Substitutions in a minibinder against a YhcH/YjgK/YiaL family protein

The target is a YhcH/YjgK/YiaL family protein from Cohaesibacter celericrescens; the sequence shown may be one domain of it.

Target: MIYGRLENVAAEAATLPENILEGLKFLERTDLAALPEGKVEIDGDRMFALVQDYTTKPKDTVRPEAHKRYIDIQYVALGREQIGIAPLAKVSEIAEDLLEDKDVCFYSNAPEESMILLSTGGYTVFYPWDVHRPGCSADAESVVRKIVVKIAL

Starting minibinder: REEDLSNDDLAELYYLRIQRGAKTPRAVEVARLVMEQYRAARAEGASDAILRLYVAFLRSQVRRNVQ

Modelled complex:
Amino acid sequence: MIYGRLENVAAEAATLPENILEGLKFLERTDLAALPEGKVEIDGDRMFALVQDYTTKPKDTVRPEAHKRYIDIQYVALGREQIGIAPLAKVSEIAEDLLEDKDVCFYSNAPEESMILLSTGGYTVFYPWDVHRPGCSADAESVVRKIVVKIAL
Amino acid sequence: REEDLSNDDLAELYYLRIQRGAKTPRAVEVARLVMEQYRAARAEGASDAILRLYVAFLRSQVRRNVQ
């Protein structure tokens, strides 16, 4: 997994994979307030974005999840949330397997979970081995616009 | 006419639409939370880009919750 802030991308570009850097450049150059909720095509099925408007929830109401076919860049355009992160190799119980239909698997537990605070301007990158619990309230409920850039593997 | 409105005017307009037209107390509660965060951000000197993101969130709430 990668954690960063969008304002530092130019300084960190040499250390970022090219496909991740391409996704972060989309976030930099796009007027994110002009985007409607839903799917935004960037490059067909290879790269697209999901614009998501929601309020955060208590951690215990959010299931840990992972994806198989796409890398996630999860960028907080507005608001703040905590995201849990755990290694897939430590997870032992599948709650719901939707990998074939929706490219998501939900888990019943997240052993060795760490909580990361994302505020406006912050992003995380999740690979298929990064189990994550997104959209958790930190100290208070927050409104969030999140842009999820999906990058095909 | 909406295209001529400031961020403040758009935020207030969308907030009013939600207060009048939303069918659930939760939708009104979320809109109130957005307005609190908007006003705080403006008071702290948030950029036009940030304020437009709050307006976009309110627009999404109107679309989702108002008949």
């Amino acid at each position: 997994m990668i954690y960063g802030r969008l304002e530092n991308v130019a300084a960190e570009a040499a250390t970022l994979p090219e496909n991740i850097l391409e996704g972060l450049k989309f976030l930099e150059r796009t007027d994110l307030a002009a985007l409607p909720e839903g799917k935004v095509e960037i490059d067909g099925d290879r790269m697209f974005a999901l614009v998501q408007d929601y309020t955060t929830k208590p951690k215990d109401t959010v299931r840990p999840e992972a994806h198989k076919r796409y890398i996630d860049i999860q960028y907080v355009a507005l608001g703040r949330e905590q995201i849990g992160i755990a290694p897939l190799a430590k997870v032992s119980e599948i709650a719901e397997d939707l990998l074939e239909d929706k490219d998501v698997c939900f888990y019943s537990n997240a052993p060795e979970e760490s909580m990361i605070l994302l505020s406006t301007g912050g992003y995380t990158v999740f690979y298929p081995w990064d189990v994550h619990r997104p959209g958790c309230s930190a100290d208070a409920e927050s409104v969030v616009r999140k842009i999820v850039v999906k990058i095909a593997l | 006419r909406e295209e001529d409105l400031s961020n403040d005017d758009l935020a207030e307009l969308y907030y009013l639409r939600i207060q009048r037209g939303a069918k659930t107390p939760r939708a009104v509660e979320v809109a109130r939370l957005v307005m609190e965060q908007y006003r705080a951000a403006r008071a702290e000197g948030a950029s036009d880009a940030i304020l437009r993101l709050y307006v976009a969130f309110l627009r999404s709430q109107v679309r989702r919750n108002v008949q």

The structures here are computed, and the effect of each sequence change is inferred from how a structure prediction model scores the interface, not measured.

The first design makes the substitution Val34→Glu, and predicted affinity falls. In the starting binder, Val34 sits on the second helix against the target's Val143. Glu34 still touches that valine, and the neighboring Leu33 picks up the target's Ser142. The contact survives but its character changes: a charged side chain probably suits a nonpolar valine less well than another valine does. The starting sequence remains the incumbent.

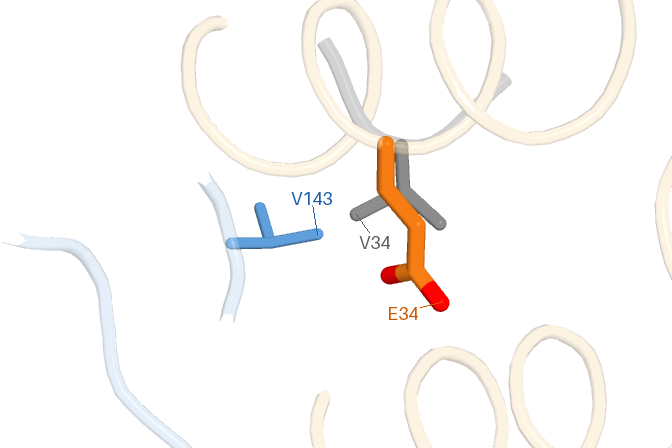
Val34→Glu on the binder beside the target's Val143, with the old side chain in gray, the new one in orange and the target in blue. These views use one predicted model apiece and draw its polar contacts as dashes; the discussion ignores those that don't recur across predictions.

The same position is changed again, now Val34→Tyr, and predicted affinity decreases sharply. Tyr34 also keeps its contact with the target's Val143, but the third helix suffers. The binder's Arg52 no longer touches the target's Ala33, and its Leu53 loses Leu32 and Ala77, while Phe57 gains Leu78 and Arg145. Tyrosine is much larger than valine, and its bulk may be what disturbs the neighboring contacts. The incumbent is unchanged.

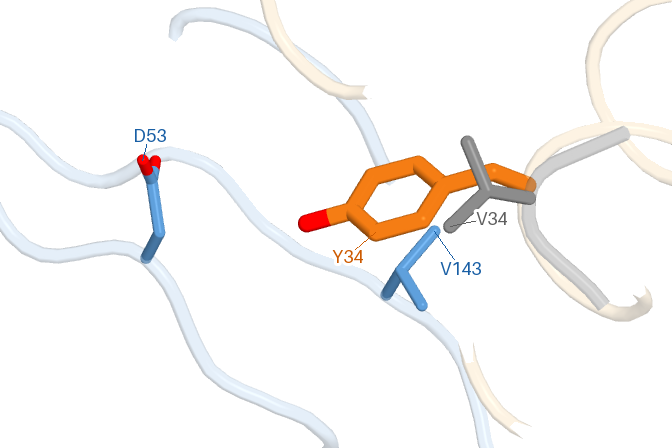
Val34→Tyr on the binder, drawn with the target's Asp53 and Val143.

The next design carries Leu53→Tyr on the third helix, and predicted affinity falls. Leu53 lies against four nonpolar target residues, Leu32, Ala33, Ala77 and Leu78. Tyr53 reaches all four as well, yet the whole binder shifts in its modelled position. On the second helix, Arg26 loses its salt bridge with the target's Glu141, Val30 leaves Thr55 and Leu33 leaves Glu141. New contacts, including a hydrogen bond from Gln37 to Ser142, do not make up for this in the prediction. A larger, more polar side chain probably fits this nonpolar patch less well. Leu53 stays.

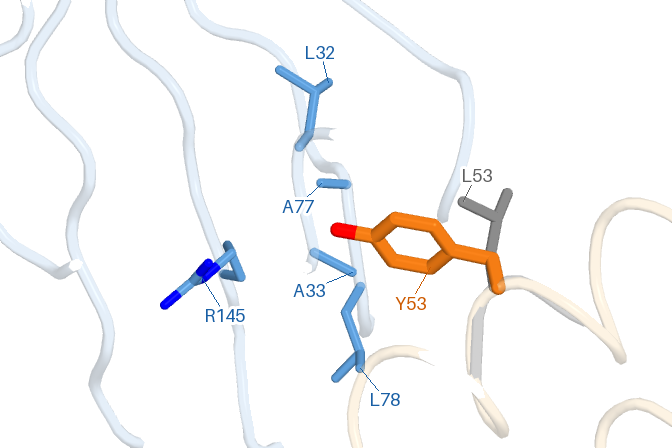
Leu53→Tyr, with the old binder laid onto the new pose, near the target's Leu32, Ala33, Ala77, Leu78 and Arg145.

Two third-helix positions change together in Ser60→Phe/Arg64→Lys, and predicted affinity decreases. Ser60 touches the target's Glu37 and hydrogen-bonds to Asp53; Arg64 forms a salt bridge with Glu37 and hydrogen-bonds to the backbone of Asp53. Phe60 only grazes Glu37, and Lys64 holds no lasting contact. The binder's Phe57 also loses Tyr54 and Val144. Phenylalanine cannot replace serine's side-chain hydrogen bond, which may contribute, but the pair does not show how much each change costs. Neither is carried forward.

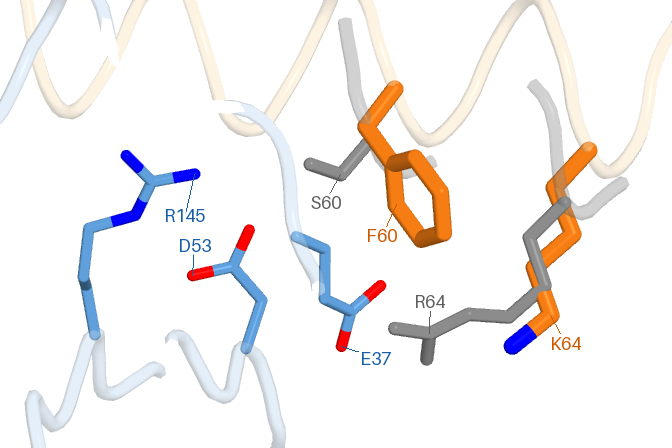
Ser60→Phe/Arg64→Lys on the binder, near the target's Glu37, Asp53 and Arg145.

With Leu33→Phe, on the second helix, predicted affinity is essentially unchanged. Leu33 touches the target's Glu141 and Val143; Phe33 keeps both and adds Thr55 and Ser142. Elsewhere, the binder's Val30 loses Thr55 and its Leu53 loses Leu32. The larger aromatic ring brings more contact of its own, and the losses around it may cancel the benefit. The incumbent keeps Leu33.

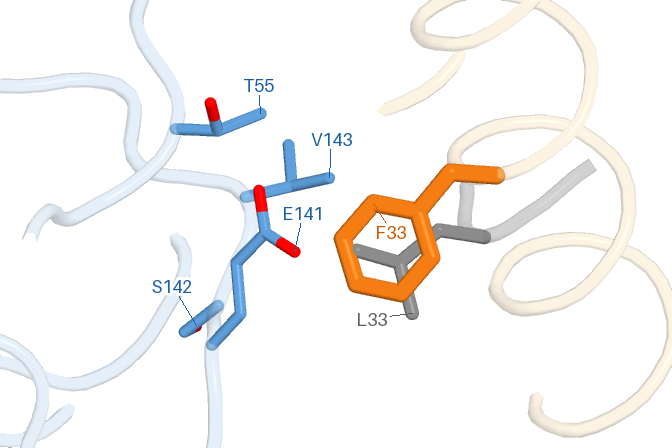
Leu33→Phe on the binder, near the target's Thr55, Glu141, Ser142 and Val143.

Leu33→Ile/Arg63→Ile comes next, and predicted affinity rises. The contacts give little explanation. Ile33 lies only at the edge of the target's Glu141 and Val143, which Leu33 met more firmly. Arg63, on the third helix, was merely close to the target's Pro36, and Ile63 has no lasting contact at all. Since the two changes arrive together, the gain cannot be assigned to either one. Both are carried forward in the new incumbent.

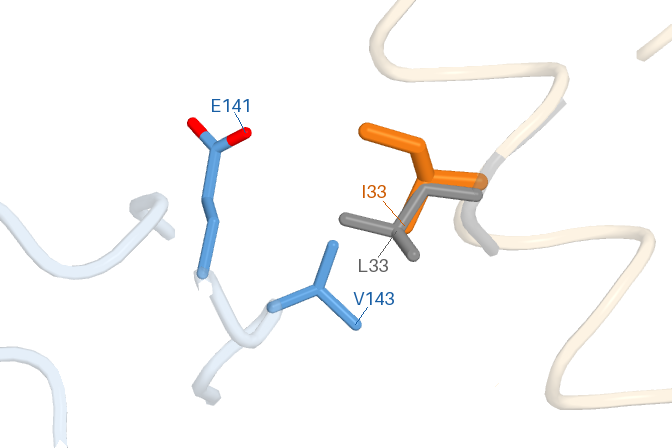
Leu33→Ile on the binder, near the target's Glu141 and Val143.

Ile50→Phe/Arg52→Phe alters two third-helix residues, and predicted affinity falls a long way. Arg52 had formed a salt bridge with the target's Asp31 and touched Ala33, while Ile50 lay at the margin of Leu78 and Thr120. With both phenylalanines in place, the model no longer settles on a reliable placement of the binder, so their contacts cannot be read. Phenylalanine has no charge with which to answer Asp31, a likely part of the problem, though the share due to Ile50→Phe is unknown. The incumbent stands.

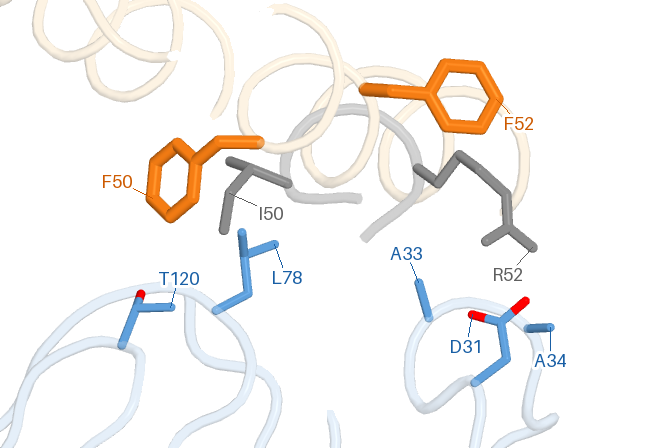
Arg52→Phe/Ile50→Phe on the binder, near the target's Asp31, Ala33, Ala34, Leu78 and Thr120.

In the design with Ser60→Arg, predicted affinity decreases. The incumbent's Ser60 touches the target's Asp53 and hydrogen-bonds to both Asp53 and Arg145. Arg60 gains a salt bridge with Asp53, but it also brings a positive charge close to the target's Arg145, and that repulsion may offset the attraction. Nearby, Ile33 and Gln37 of the binder gain contacts, whereas Val30 loses Thr55, Arg52 loses Ala33 and Leu53 loses Leu78. Ser60 is kept.

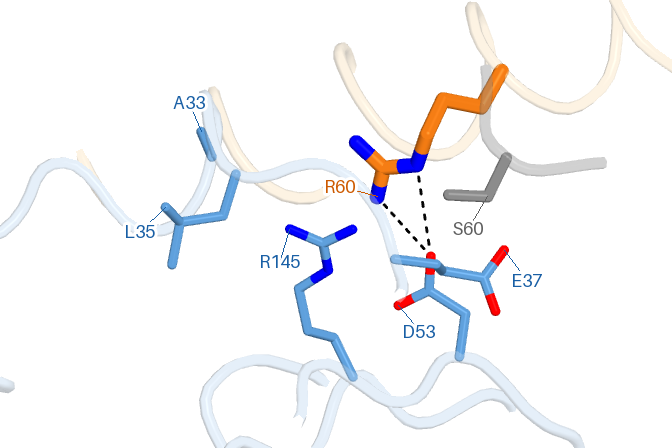
Ser60→Arg on the binder, near the target's Ala33, Leu35, Glu37, Asp53 and Arg145.

Position 34 returns with Val34→Ala, and predicted affinity increases. Ala34 still touches the target's Val143. Around it, the binder's Ile33 now makes firmer contact with Glu141 and Val143, and Gln37 hydrogen-bonds to the backbone of Val143; Ser60 gives up its hydrogen bond to Arg145. A smaller side chain may let its neighbors come closer to the target, which is also consistent with the poor showing of bulky tyrosine here. Val34→Ala joins Leu33→Ile and Arg63→Ile in the new incumbent.

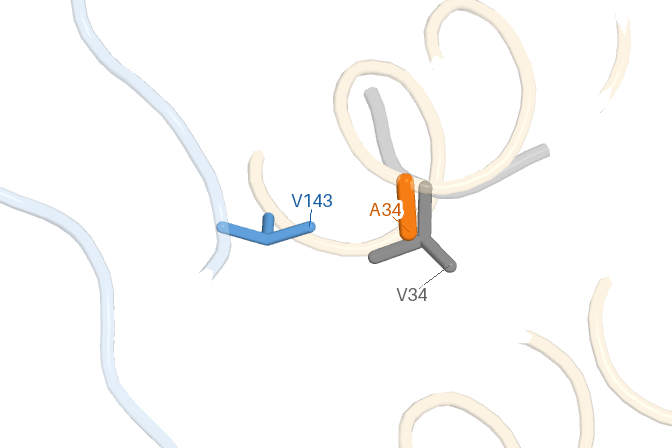
Val34→Ala on the binder, beside the target's Val143.

Ala34→Leu/Arg52→Phe follows, and predicted affinity drops steeply. Leu34 touches the target's Val143, as Ala34 did. Phe52, however, has no lasting contact where Arg52 had its salt bridge with Asp31 and its contact with Ala33. The binder's Val30 also loses Thr55, and Leu53 loses Leu32 and Ala77. Loss of the charge pairing with Asp31 is a plausible cause, but the larger residue at 34 may contribute too. The incumbent keeps Ala34 and Arg52.

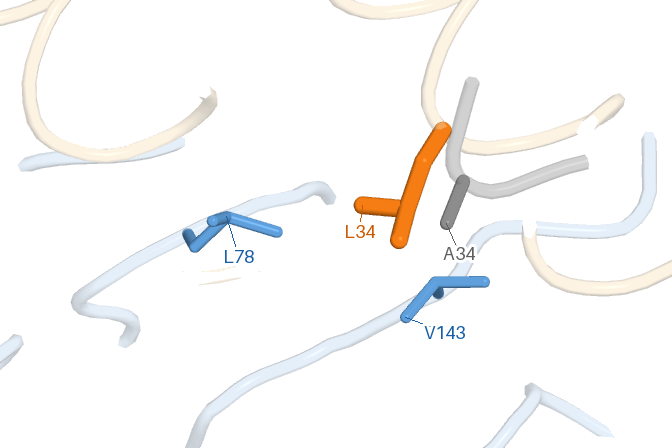
Ala34→Leu on the binder, near the target's Leu78 and Val143.

Val30→Leu/Leu53→Ala also sends predicted affinity down by a large margin. Leu30 keeps Val30's contact with the target's Thr55. Ala53 is left grazing Ala77 and Leu78, where Leu53 had covered Leu32 and Ala33 as well. The binder's Arg26 and Arg52 lose their salt bridges with Glu141 and Asp31. Alanine is probably too small to fill leucine's place, but this pair alone cannot divide the loss between its two changes. Neither is retained.

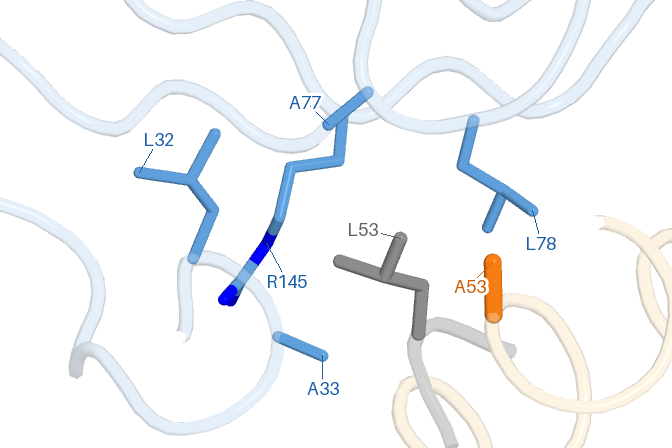
Leu53→Ala on the binder, near the target's Leu32, Ala33, Ala77, Leu78 and Arg145.

Gln37→His, on the second helix, leaves predicted affinity about where it was. Gln37 hydrogen-bonds to the target's Ser142 and to the backbone of Val143. His37 makes neither bond, only skirting Glu141, Ser142 and Val143, and the binder's Ile33 loses Glu141. On this evidence, the two hydrogen bonds add little to the predicted strength of the interface. Gln37 remains in the incumbent.

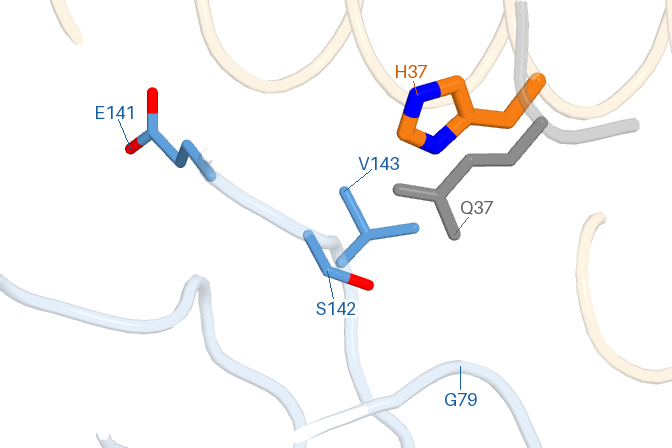
Gln37→His on the binder, near the target's Gly79, Glu141, Ser142 and Val143.

For Leu53→Met/Phe57→Val, predicted affinity falls. Met53 retains all four of Leu53's target contacts and adds Arg145. Phe57 had touched Asp53, Tyr54, Val143 and Val144; Val57 touches only Leu78 and Val143. The smaller side chain at 57 covers less of the target, which may explain the decline, although the effect of methionine is not separated from it. The incumbent keeps Leu53 and Phe57.

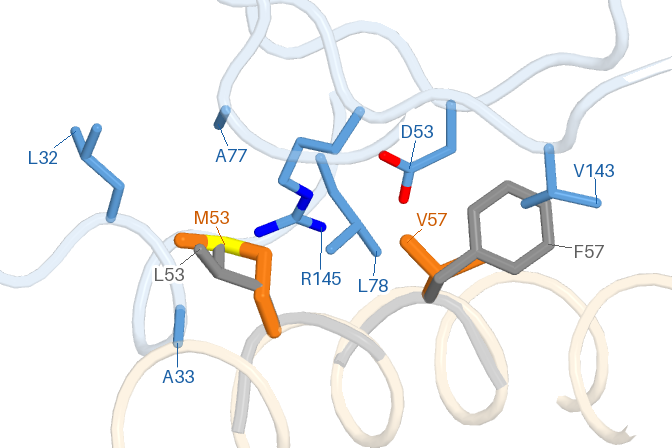
Leu53→Met/Phe57→Val on the binder, near the target's Leu32, Ala33, Asp53, Ala77, Leu78, Val143 and Arg145.

Now Leu53→Ala is made alone, and predicted affinity decreases, though less severely than when Val30→Leu accompanied it. Ala53 touches only the target's Leu78, giving up Leu32, Ala33 and Ala77. The binder's Ile50 gains Thr120, and Ser60 loses Glu37. The small side chain probably leaves part of the nonpolar patch uncovered. This design shows that shortening residue 53 is unfavorable by itself, and the incumbent is unchanged.

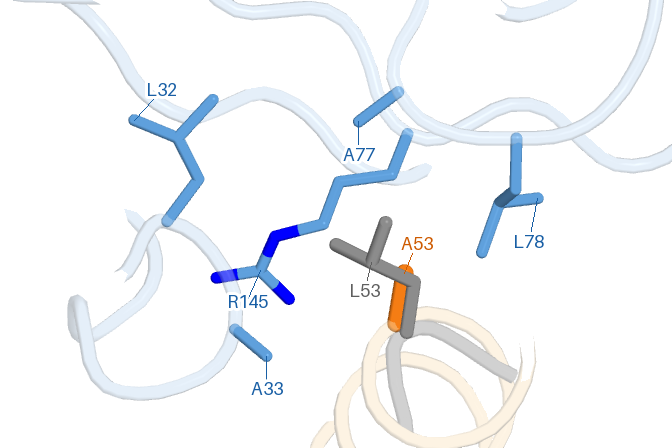
Leu53→Ala alone on the binder, near the target's Leu32, Ala33, Ala77, Leu78 and Arg145.

Ala56→Glu, on the third helix, lowers predicted affinity. Both the old and new residues touch the target's Ala33. The losses lie nearby: the binder's Phe57 no longer reaches Tyr54 or Val144, and Ser60 leaves Glu37, while Ile33 gains Ser142 and Ile50 gains Thr120. A longer side chain at 56 may push its neighbors out of place. Ala56 is retained.

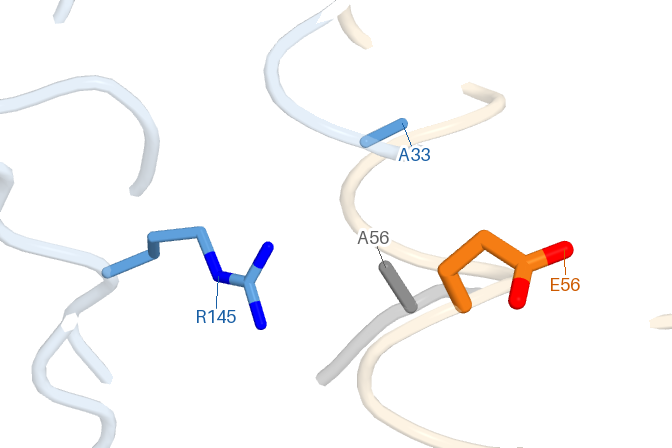
Ala56→Glu on the binder, near the target's Ala33 and Arg145.

Gln37→Arg makes almost no difference to predicted affinity. Arg37 merely skims the target's Glu141 and forms neither of Gln37's hydrogen bonds, to Ser142 and to the backbone of Val143. Elsewhere, the binder's Ser60 gains a hydrogen bond to Arg145. As with histidine, losing glutamine's bonds has little predicted cost. The incumbent still carries Gln37.

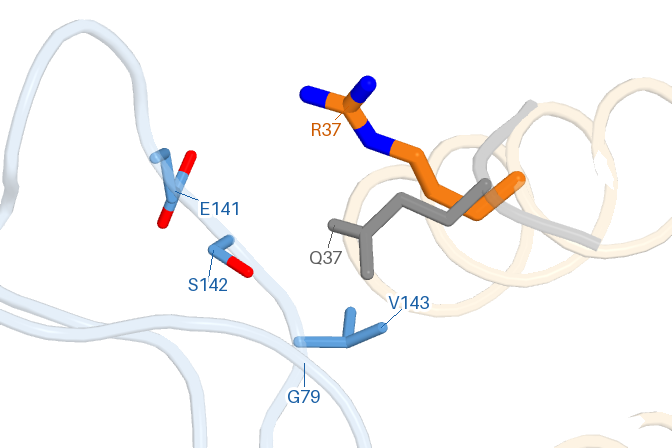
Gln37→Arg on the binder, near the target's Gly79, Glu141, Ser142 and Val143.

Ala56→Ile/Phe57→Val produces a large fall in predicted affinity. Ile56 only grazes the target's Ala33 and Arg145. Val57 barely meets Asp53, Leu78 and Val143, so Phe57's broad contact is gone. The binder's Leu53 also loses Leu78, and Ser60 loses both Glu37 and its hydrogen bond to Asp53. Added bulk at 56 and lost bulk at 57 may both matter, but the pair does not separate them. Neither enters the incumbent.

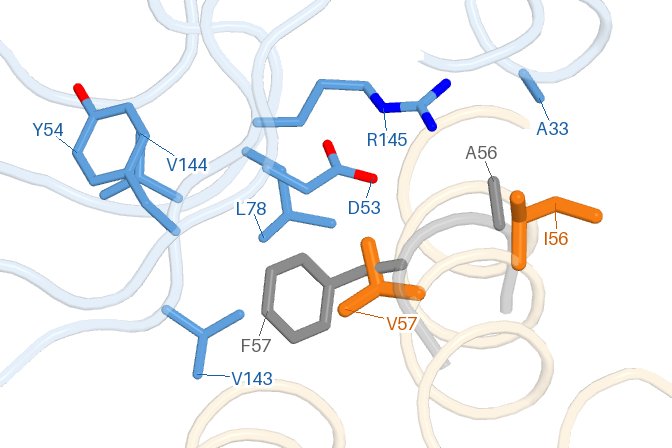
Phe57→Val/Ala56→Ile on the binder, near the target's Ala33, Asp53, Tyr54, Leu78, Val143, Val144 and Arg145.

With Ala56→Met, predicted affinity falls. Met56 touches the target's Ala33, as Ala56 does, and the binder's Ile33 gains Ser142. Yet Phe57 loses Tyr54 and Val144, and Ser60 loses Glu37, the same losses seen with glutamate. Methionine is uncharged, so size is the likelier shared difficulty. Ala56 stays.

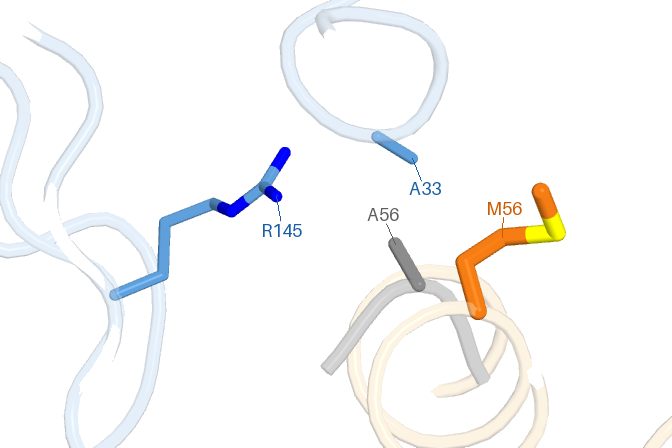
Ala56→Met on the binder, near the target's Ala33 and Arg145.

The best design overall is therefore the incumbent carrying Leu33→Ile, Arg63→Ile and Val34→Ala, whose predicted affinity is far higher than that of the starting binder.

Best design: REEDLSNDDLAELYYLRIQRGAKTPRAVEVARIAMEQYRAARAEGASDAILRLYVAFLRSQVIRNVQ

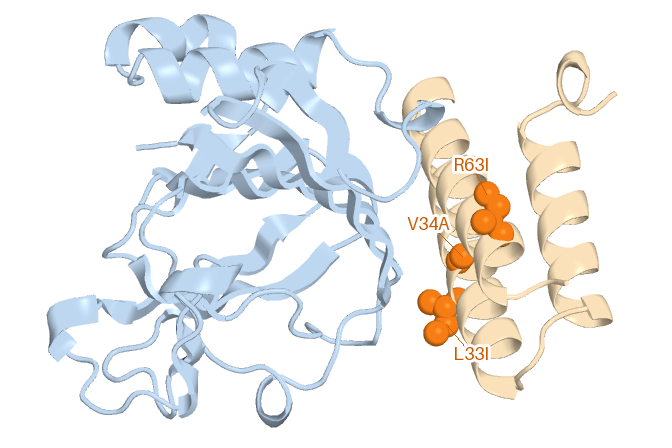
The whole complex, with the target in pale blue, the binder in pale orange and the side chains that differ from the start as orange spheres.

The predictions favor a binder whose third helix supplies a nonpolar center. Leucine at 53 suits the patch formed by the target's Leu32, Ala33, Ala77 and Leu78: alanine alone is too little, tyrosine is unfavorable, and methionine was tried only alongside another change. Phenylalanine at 57 spans Asp53, Tyr54, Val143 and Val144; valine there appears only in weaker pairs, so its own cost is uncertain. Position 56, against Ala33, calls for a small alanine, as longer side chains disturb its neighbors.

Around that center, charge and polarity matter. Arginine at 52 pairs with Asp31, and both designs that put phenylalanine there fare much worse, though each also carries another change. Arginine at 64 pairs with Glu37, but its replacement was never tested alone. Serine at 60 suits the space near Glu37 and Asp53; arginine there risks repulsion from Arg145.

On the second helix, a small residue is favored at 34, beside Val143, with alanine predicted better than valine, and glutamate or tyrosine worse. Position 37 is tolerant. Position 33 accepts phenylalanine without gain, and the benefit seen with isoleucine there cannot be separated from the change at 63. Arg26, which pairs with Glu141, and Tyr54, which touches Leu78, were never varied, so their importance remains an inference from the modelled contacts.